# A minibinder and its variants against a CatB-related O-acetyltransferase

## How does the starting design sit?

The starting design is an 80-residue, three-helix minibinder modelled against a CatB-related O-acetyltransferase from Bacillales.

Target sequence: MIFTSLKDSLRLFRNKRRFPNRIIESASIDKTAKINVNSVVKKGTSIFKNVMIGSNCLISNNVLVGPSVKIGDYSYVNSETKVFSGSIGKFCSISYGCQIGMSEHPTNYMSTSPYIYGENNIFNIPSYFDDIHSPPVIGNDVWIGVNAVILQGVKIGDGAIIAAGAVVNKDVPSYSIVGGIPANKIKDRYDEDTIETLLNLKWWDLPKEEILKLQNIFSKKEKWAEEFSSLKKFNNRIGK

Starting binder sequence: MSVEELIREFFRVFDQLRAKFAEFNALEGDEGAADRREELVGQIEAHRQRLYALAEELIAKDPDAYDDLFEELERKYFGR

Folding the sequences together gives this model.
Amino acid sequence: MIFTSLKDSLRLFRNKRRFPNRIIESASIDKTAKINVNSVVKKGTSIFKNVMIGSNCLISNNVLVGPSVKIGDYSYVNSETKVFSGSIGKFCSISYGCQIGMSEHPTNYMSTSPYIYGENNIFNIPSYFDDIHSPPVIGNDVWIGVNAVILQGVKIGDGAIIAAGAVVNKDVPSYSIVGGIPANKIKDRYDEDTIETLLNLKWWDLPKEEILKLQNIFSKKEKWAEEFSSLKKFNNRIGK
Amino acid sequence: MSVEELIREFFRVFDQLRAKFAEFNALEGDEGAADRREELVGQIEAHRQRLYALAEELIAKDPDAYDDLFEELERKYFGR
Repeated sequence: MIFTSLKDSLRLFRNKRRFPNRIIESASIDKTAKINVNSVVKKGTSIFKNVMIGSNCLISNNVLVGPSVKIGDYSYVNSETKVFSGSIGKFCSISYGCQIGMSEHPTNYMSTSPYIYGENNIFNIPSYFDDIHSPPVIGNDVWIGVNAVILQGVKIGDGAIIAAGAVVNKDVPSYSIVGGIPANKIKDRYDEDTIETLLNLKWWDLPKEEILKLQNIFSKKEKWAEEFSSLKKFNNRIGK
Repeated sequence: MSVEELIREFFRVFDQLRAKFAEFNALEGDEGAADRREELVGQIEAHRQRLYALAEELIAKDPDAYDDLFEELERKYFGR
């Protein structure tokens, strides 16, 4: 109990000196990790080597952010979520207790035990198994519901919604809603033309000043066709 | 103090501090130990301030050495 208080105070001492203009609590943050401006990291969180956290993010309490994970601007990861591997885009909402990109075991060896194949195997040889799949890639403006599981090898498209408790073992199309174990498509959020327009606009990549001009239309679908047409003309003029 | 001496002194004080925390916790609920527990609070705080002073001096001399020291604390004692 009191030794935990010492740990917290030493972590806070270091974090305040390392990140003087950010709200970084007594989290364990590897020396190689980078945390951009206006981001918040809450108590009990562990951030591993080569992690990159964008600007204006919230990493809540007791989160694990595994090695080389990247989290884009304006995303939040809520309490008790473990992001073991992968990348998360901009404006994502990752709810409580999610498990993302956990390590794999071989399914075609004689054994699934790391004591047979892993770093500290009983044979005292180098590990001879790498994960079968690459880390998951989570797009932009994705909402992942409470207690969802995202396996390695999947790509979650921009604007997708993962229902609470889902186990995602295959790619999720942009602007679709999936759920269940294993997760299957429930529906598309919008018709095909609207989805195509949103994917071409990529509003999450606009400069903040341009996003602010859209304040009054985010909840007003009936106005999107006109506003997107104006934005297409703007993007064409600047060669995007 | 040299960087090596600072690191050695830091861990010496840290180990003493761990021992004082262990004694304090072992006396929890012992009403006959109230004076000893209060004495330990003062000693714990003094050692904590000493650790901060050593950390500040080490950071000023060699911030990379302090980062390496802290990674060792995380591995050995803080359970990362």

The binder cradles a helix near the target's N-terminus. Its first two helices cover the target's hydrophobic Phe3, Leu6, Leu10 and Phe13. Acidic binder residues pair with the target's Arg11, Arg14, Arg17 and Lys31, and the binder's tail reaches a target loop at Ser28 and Asp30.

All structures and outcomes here come from computational predictions of the interface, not from measurements. Each variant is built on and compared with the best design so far, called the reference.

## Phe21Glu and Arg48Lys

Binder Phe21, in helix 1, rests against target Ile2, Phe3 and Leu6, while Arg48, in helix 2, hydrogen-bonds to target Ser9. What happens when they become glutamate and lysine?

Result: Predicted binding is stronger, and this variant becomes the reference. Glu21 touches target Ser5 and Leu6 and hydrogen-bonds to the Leu6 backbone. Lys48 keeps the Ser9 bond and adds one to the backbone of target Thr4. These bonds may secure the start of the target helix, though neither change can be credited alone.

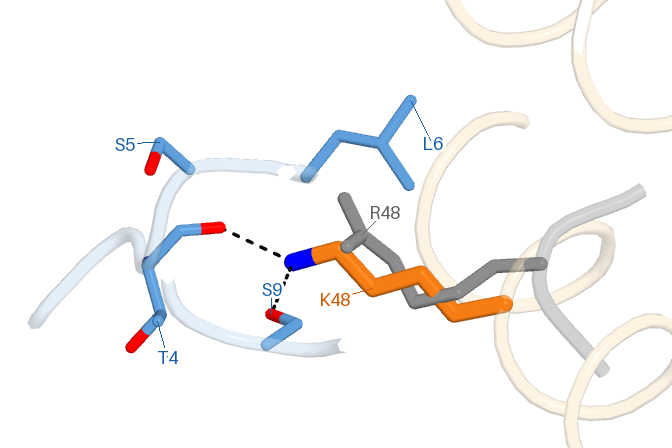
Arg48Lys beside target Thr4, Ser5, Leu6 and Ser9, with the old side chain gray, the new one orange and target residues blue. Throughout, dashed lines are the polar contacts of just the one model drawn; the text counts only contacts that most of the models share.

## Arg80Ala

Arg80, at the binder's tail, hydrogen-bonds to target Ser28. How does alanine fare there?

Result: The variant ranks worse, so Arg80 stays. Alanine makes no lasting contact, and hydrogen bonds also vanish between binder Glu71 and the target Lys31 backbone, and between binder Glu74 and Ser28. The long arginine probably helps hold this end of the binder against the target loop.

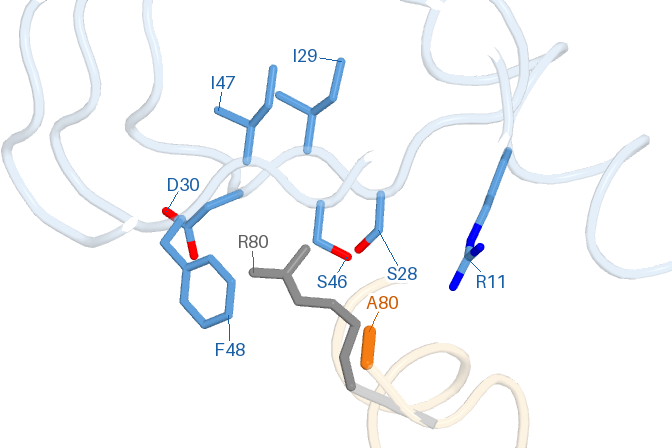
Arg80Ala with target residues including Ser28, Asp30 and Phe48.

## Phe70Tyr and Phe78Val

In binder helix 3, Phe70 lies against target Leu10, Arg11 and Arg14. Binder Phe78 touches target Lys7 and Leu10, and its backbone hydrogen-bonds to Arg11. What follows from adding a hydroxyl to the first and shrinking the second?

Result: The pair underperforms by a wide margin in silico and is dropped. The prediction gives no reliable placement for the binder, so new contacts cannot be read. A buried hydroxyl or the loss of a ring could each be costly.

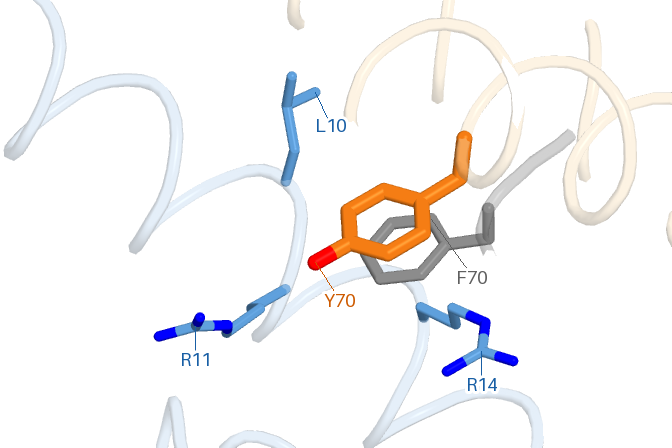
Phe70Tyr with target Leu10, Arg11 and Arg14.

## Glu56Met

Binder Glu56, in helix 2, leans on target Phe13 and forms a salt bridge with target Arg17. What does uncharged methionine do in its place?

Result: Predicted binding is far weaker, and Glu56 is kept. How this variant sits is uncertain. Methionine could in principle lie against Phe13 but cannot offset the charge of Arg17, which suggests that the salt bridge matters.

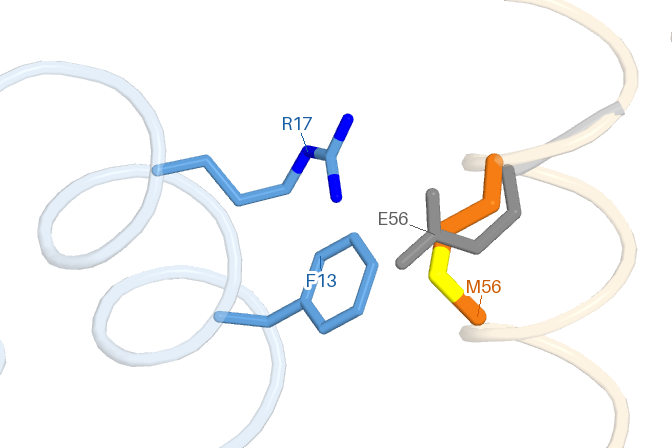
Glu56Met, laid onto the reference's pose, with target Phe13 and Arg17.

## Leu17Ala

Binder Leu17, in helix 1, touches target Leu6. What is the effect of trimming it to alanine?

Result: The variant outperforms the reference in silico and replaces it. Ala17 still touches Leu6, and binder Lys48 now does too, although binder Glu71 loses its salt bridge to target Arg14. The smaller side chain may let Leu6 settle more snugly between the binder's helices.

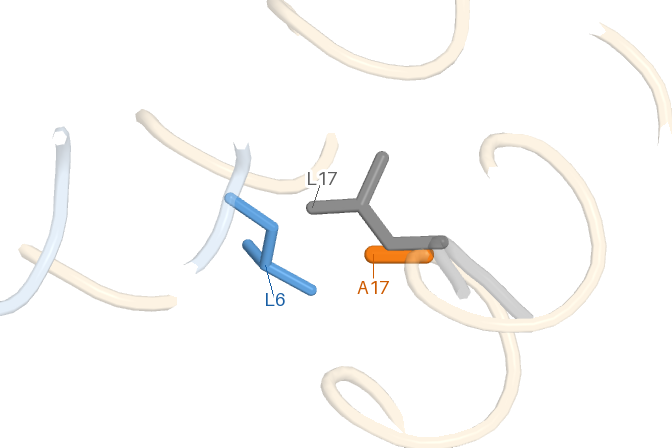
Leu17Ala beside target Leu6.

## Phe78Tyr

In the current reference, binder Phe78 rests on target Lys7. How does tyrosine compare?

Result: The two rank about the same, and Phe78 stays. Tyr78 keeps the Lys7 contact, so the ring seems to do the same job with a hydroxyl attached. Elsewhere, binder Glu71 regains its bridge to target Arg14, while some packing on target Leu10 and Arg11 is lost.

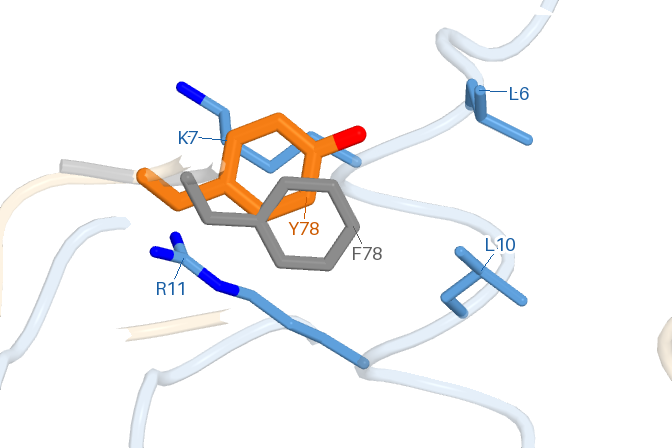
Phe78Tyr with target Leu6, Lys7, Leu10 and Arg11.

## Glu74Trp

Binder Glu74, in helix 3, forms a salt bridge with target Arg11 and a hydrogen bond with target Ser28. What if a large aromatic side chain takes its place?

Result: This variant ranks far worse and is set aside. Trp74 lies against target Lys7 and Arg11 but makes neither polar interaction, and binder Asp68 loses its bridge to target Lys31. Extra bulk appears to be a poor substitute for charge pairing on this basic surface.

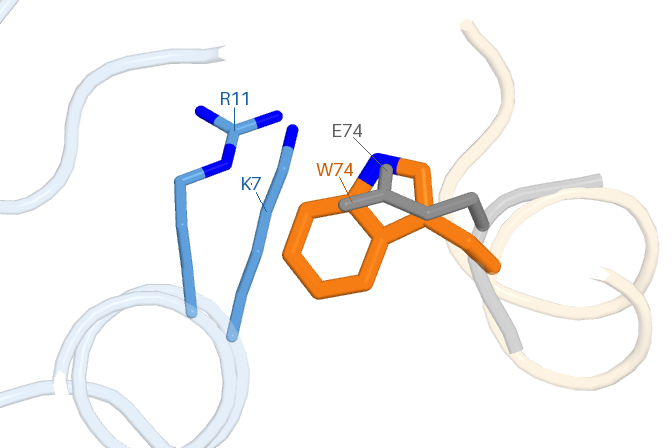
Glu74Trp with target Lys7 and Arg11, the old binder laid onto the new pose.

## Lys48Glu and Glu71Leu

Binder Lys48 touches target Leu6 and hydrogen-bonds to target Ser9 and the Thr4 backbone. Binder Glu71, in helix 3, sits near the like-charged target Asp30. What comes of reversing the first charge and removing the second?

Result: Predicted binding is weaker, so neither change is kept. Glu48 retains the Leu6 and Ser9 contacts but loses the Thr4 bond, plausibly because a carboxylate cannot donate a hydrogen bond to a backbone carbonyl. Leu71 finds no consistent partner. Either change could be responsible.

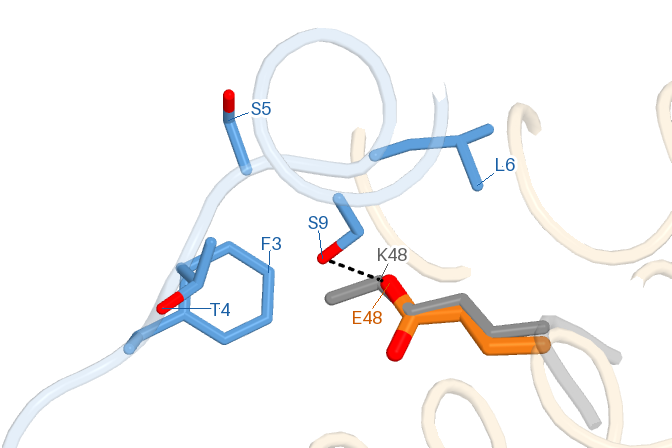
Lys48Glu with target Phe3, Thr4, Ser5, Leu6 and Ser9.

## Glu45Leu and Phe78Ile

Binder Glu45, in helix 2, only grazes target Phe3, while binder Phe78 contacts target Lys7. How do branched aliphatic side chains do at these sites?

Result: Together they underperform in silico, leaving the reference unchanged. Leu45 meets Phe3 and Ile78 still reaches Lys7, but binder Glu21, Tyr52 and Phe70 lose packing on target Ser5, Leu10 and Arg11, respectively. A preference for a ring at position 78 would fit the tyrosine, valine and isoleucine results, though the latter two each come with another change.

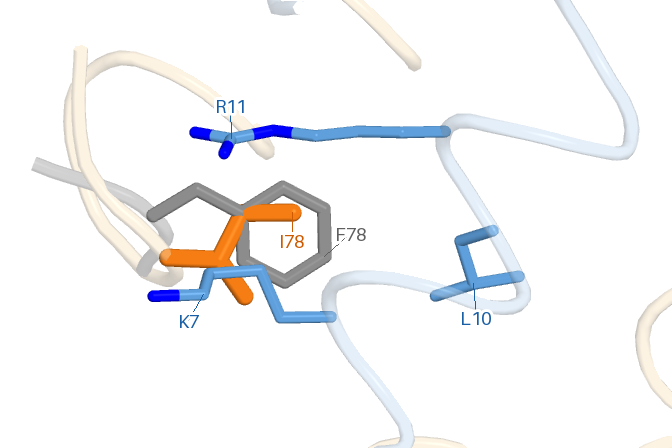
Phe78Ile with target Lys7, Leu10 and Arg11.

## Phe10Val

Binder Phe10, in helix 1, brushes target Leu10. What does the smaller valine bring?

Result: Predicted binding is essentially unchanged, and Phe10 remains. Val10 has no persistent contact with the target, while binder Glu71 again pairs with target Arg14. The ring probably contributes little to the interface.

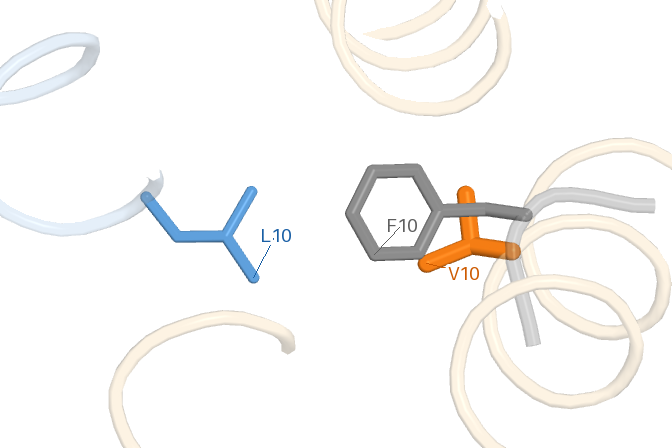
Phe10Val with target Leu10.

## Ile59Glu

Binder Ile59, in helix 2, lies against target Arg17. What happens when it becomes glutamate?

Result: The variant ranks better and is carried forward as the reference. Glu59 forms a salt bridge with Arg17, which likely suits that charged side chain better than a hydrocarbon neighbour does. Binder Glu71 also bridges to target Arg14, and binder Phe70 trades its contact with target Arg11 for one with Phe13.

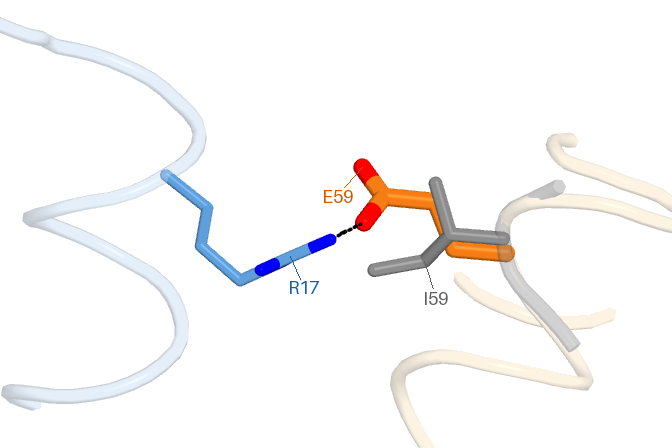
Ile59Glu beside target Arg17.

## Phe24Ser

Binder Phe24, in helix 1, meets target Phe3. How does a small, polar serine compare?

Result: The ranking hardly moves, and the reference keeps Phe24. Ser24 gives up the Phe3 contact with no other shifts. That contact may be dispensable because binder helix 2 also covers Phe3.

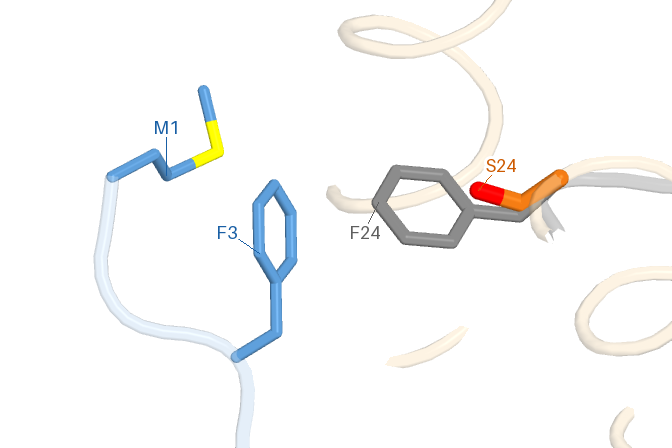
Phe24Ser with target Met1 and Phe3.

## Val41Glu and Arg80Pro

Binder Val41, in helix 2, touches target Phe3. Binder Arg80 now hydrogen-bonds to target Ser28, pairs with Asp30 and rests on Phe48. What do glutamate and proline do in their places?

Result: Predicted binding is much weaker, and both changes are discarded. Glu41 still touches Phe3, but Pro80 has no hold on the target, and binder Asp68 and Glu71 lose their polar links to target Lys31. This echoes Arg80Ala and points to the missing arginine, although a charge beside Phe3 may add to the cost.

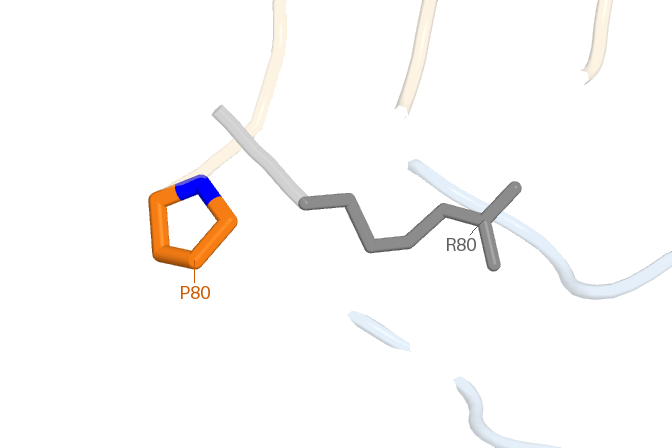
Arg80Pro, with the old binder laid onto the new pose and no target residue near enough to draw.

## Val41Tyr

Binder Val41 offers target Phe3 a small hydrophobic surface. What if it becomes tyrosine?

Result: The variant is on a par with the reference in silico, so Val41 stays. Tyr41 keeps the Phe3 contact and also reaches target Met1. There seems to be room for a ring, but little to gain from touching the tip of the target chain.

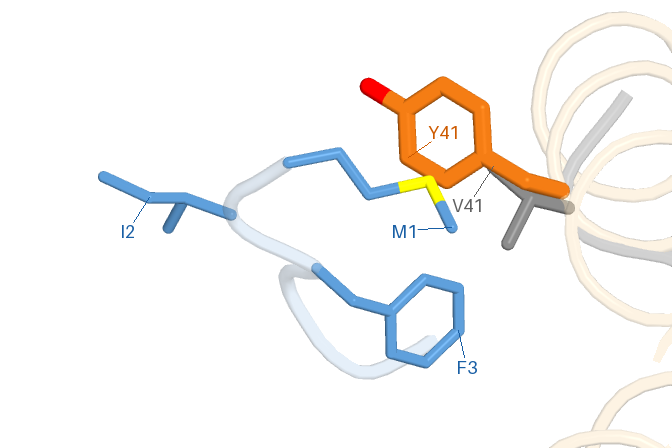
Val41Tyr with target Met1, Ile2 and Phe3.

## Ala17Lys

Binder Ala17 sits against target Leu6. How does a long, charged lysine fare here?

Result: It ranks far worse, and Ala17 is retained. Lys17 still touches Leu6, but binder Glu21 loses both its packing and its backbone hydrogen bond there, and binder Val41 parts from target Phe3. Since alanine also outranks leucine, crowding is a likely cause, perhaps compounded by charge in a hydrophobic spot.

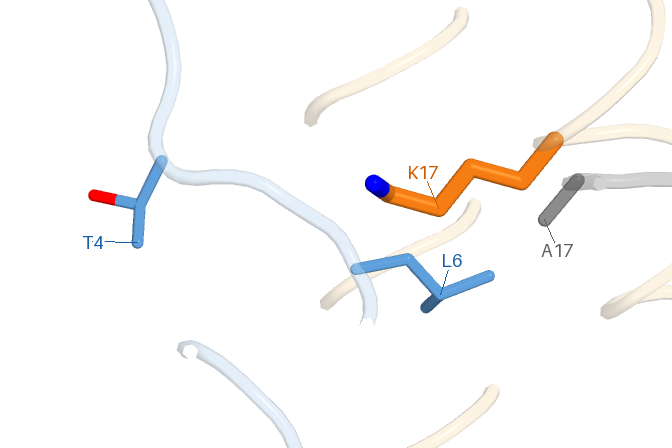
Ala17Lys with target Thr4 and Leu6.

## Which design ranks best overall?

The best design carries Leu17Ala, Phe21Glu, Arg48Lys and Ile59Glu. Its predicted binding is far stronger than the starting design's, and its interface is modelled with confidence.

Final binder sequence: MSVEELIREFFRVFDQARAKEAEFNALEGDEGAADRREELVGQIEAHKQRLYALAEELEAKDPDAYDDLFEELERKYFGR

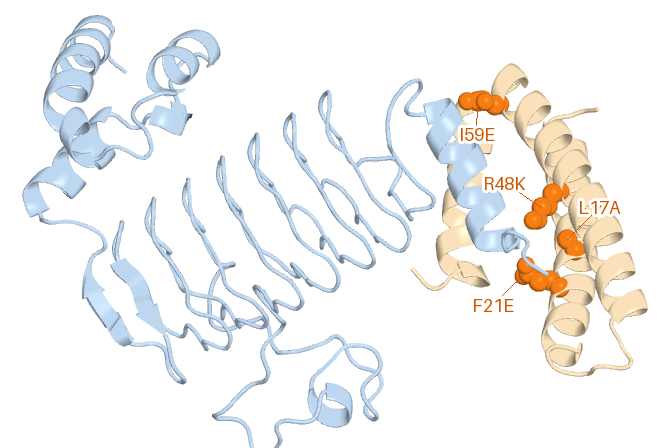
The whole final complex, with the target pale blue, the binder pale orange and side chains that differ from the start as orange spheres.

## What does this target want from a binder?

The predictions favor a hydrophobic cradle edged with polar partners. Binder Phe14, Leu51, Tyr52, Ala55 and Phe70 cover target Leu6, Leu10 and Phe13. Near the start of the target helix, they favor a small side chain at binder position 17, along with the Glu21 and Lys48 pair, which hydrogen-bonds to the target backbone.

Acidic side chains suit the target's basic residues: binder Glu56 and Glu59 for Arg17, Asp67 and Glu71 for Arg14, Asp68 for Lys31, and Glu74 for Arg11. Arginine is favored at binder position 80, facing target Ser28 and Asp30, and an aromatic ring probably at 78. Binder positions 10, 24 and 41 tolerate the single changes tried.

The predictions argue against a long, charged residue at binder position 17, hydrophobic replacements for Glu56 or Glu74, and a tail stripped of its arginine.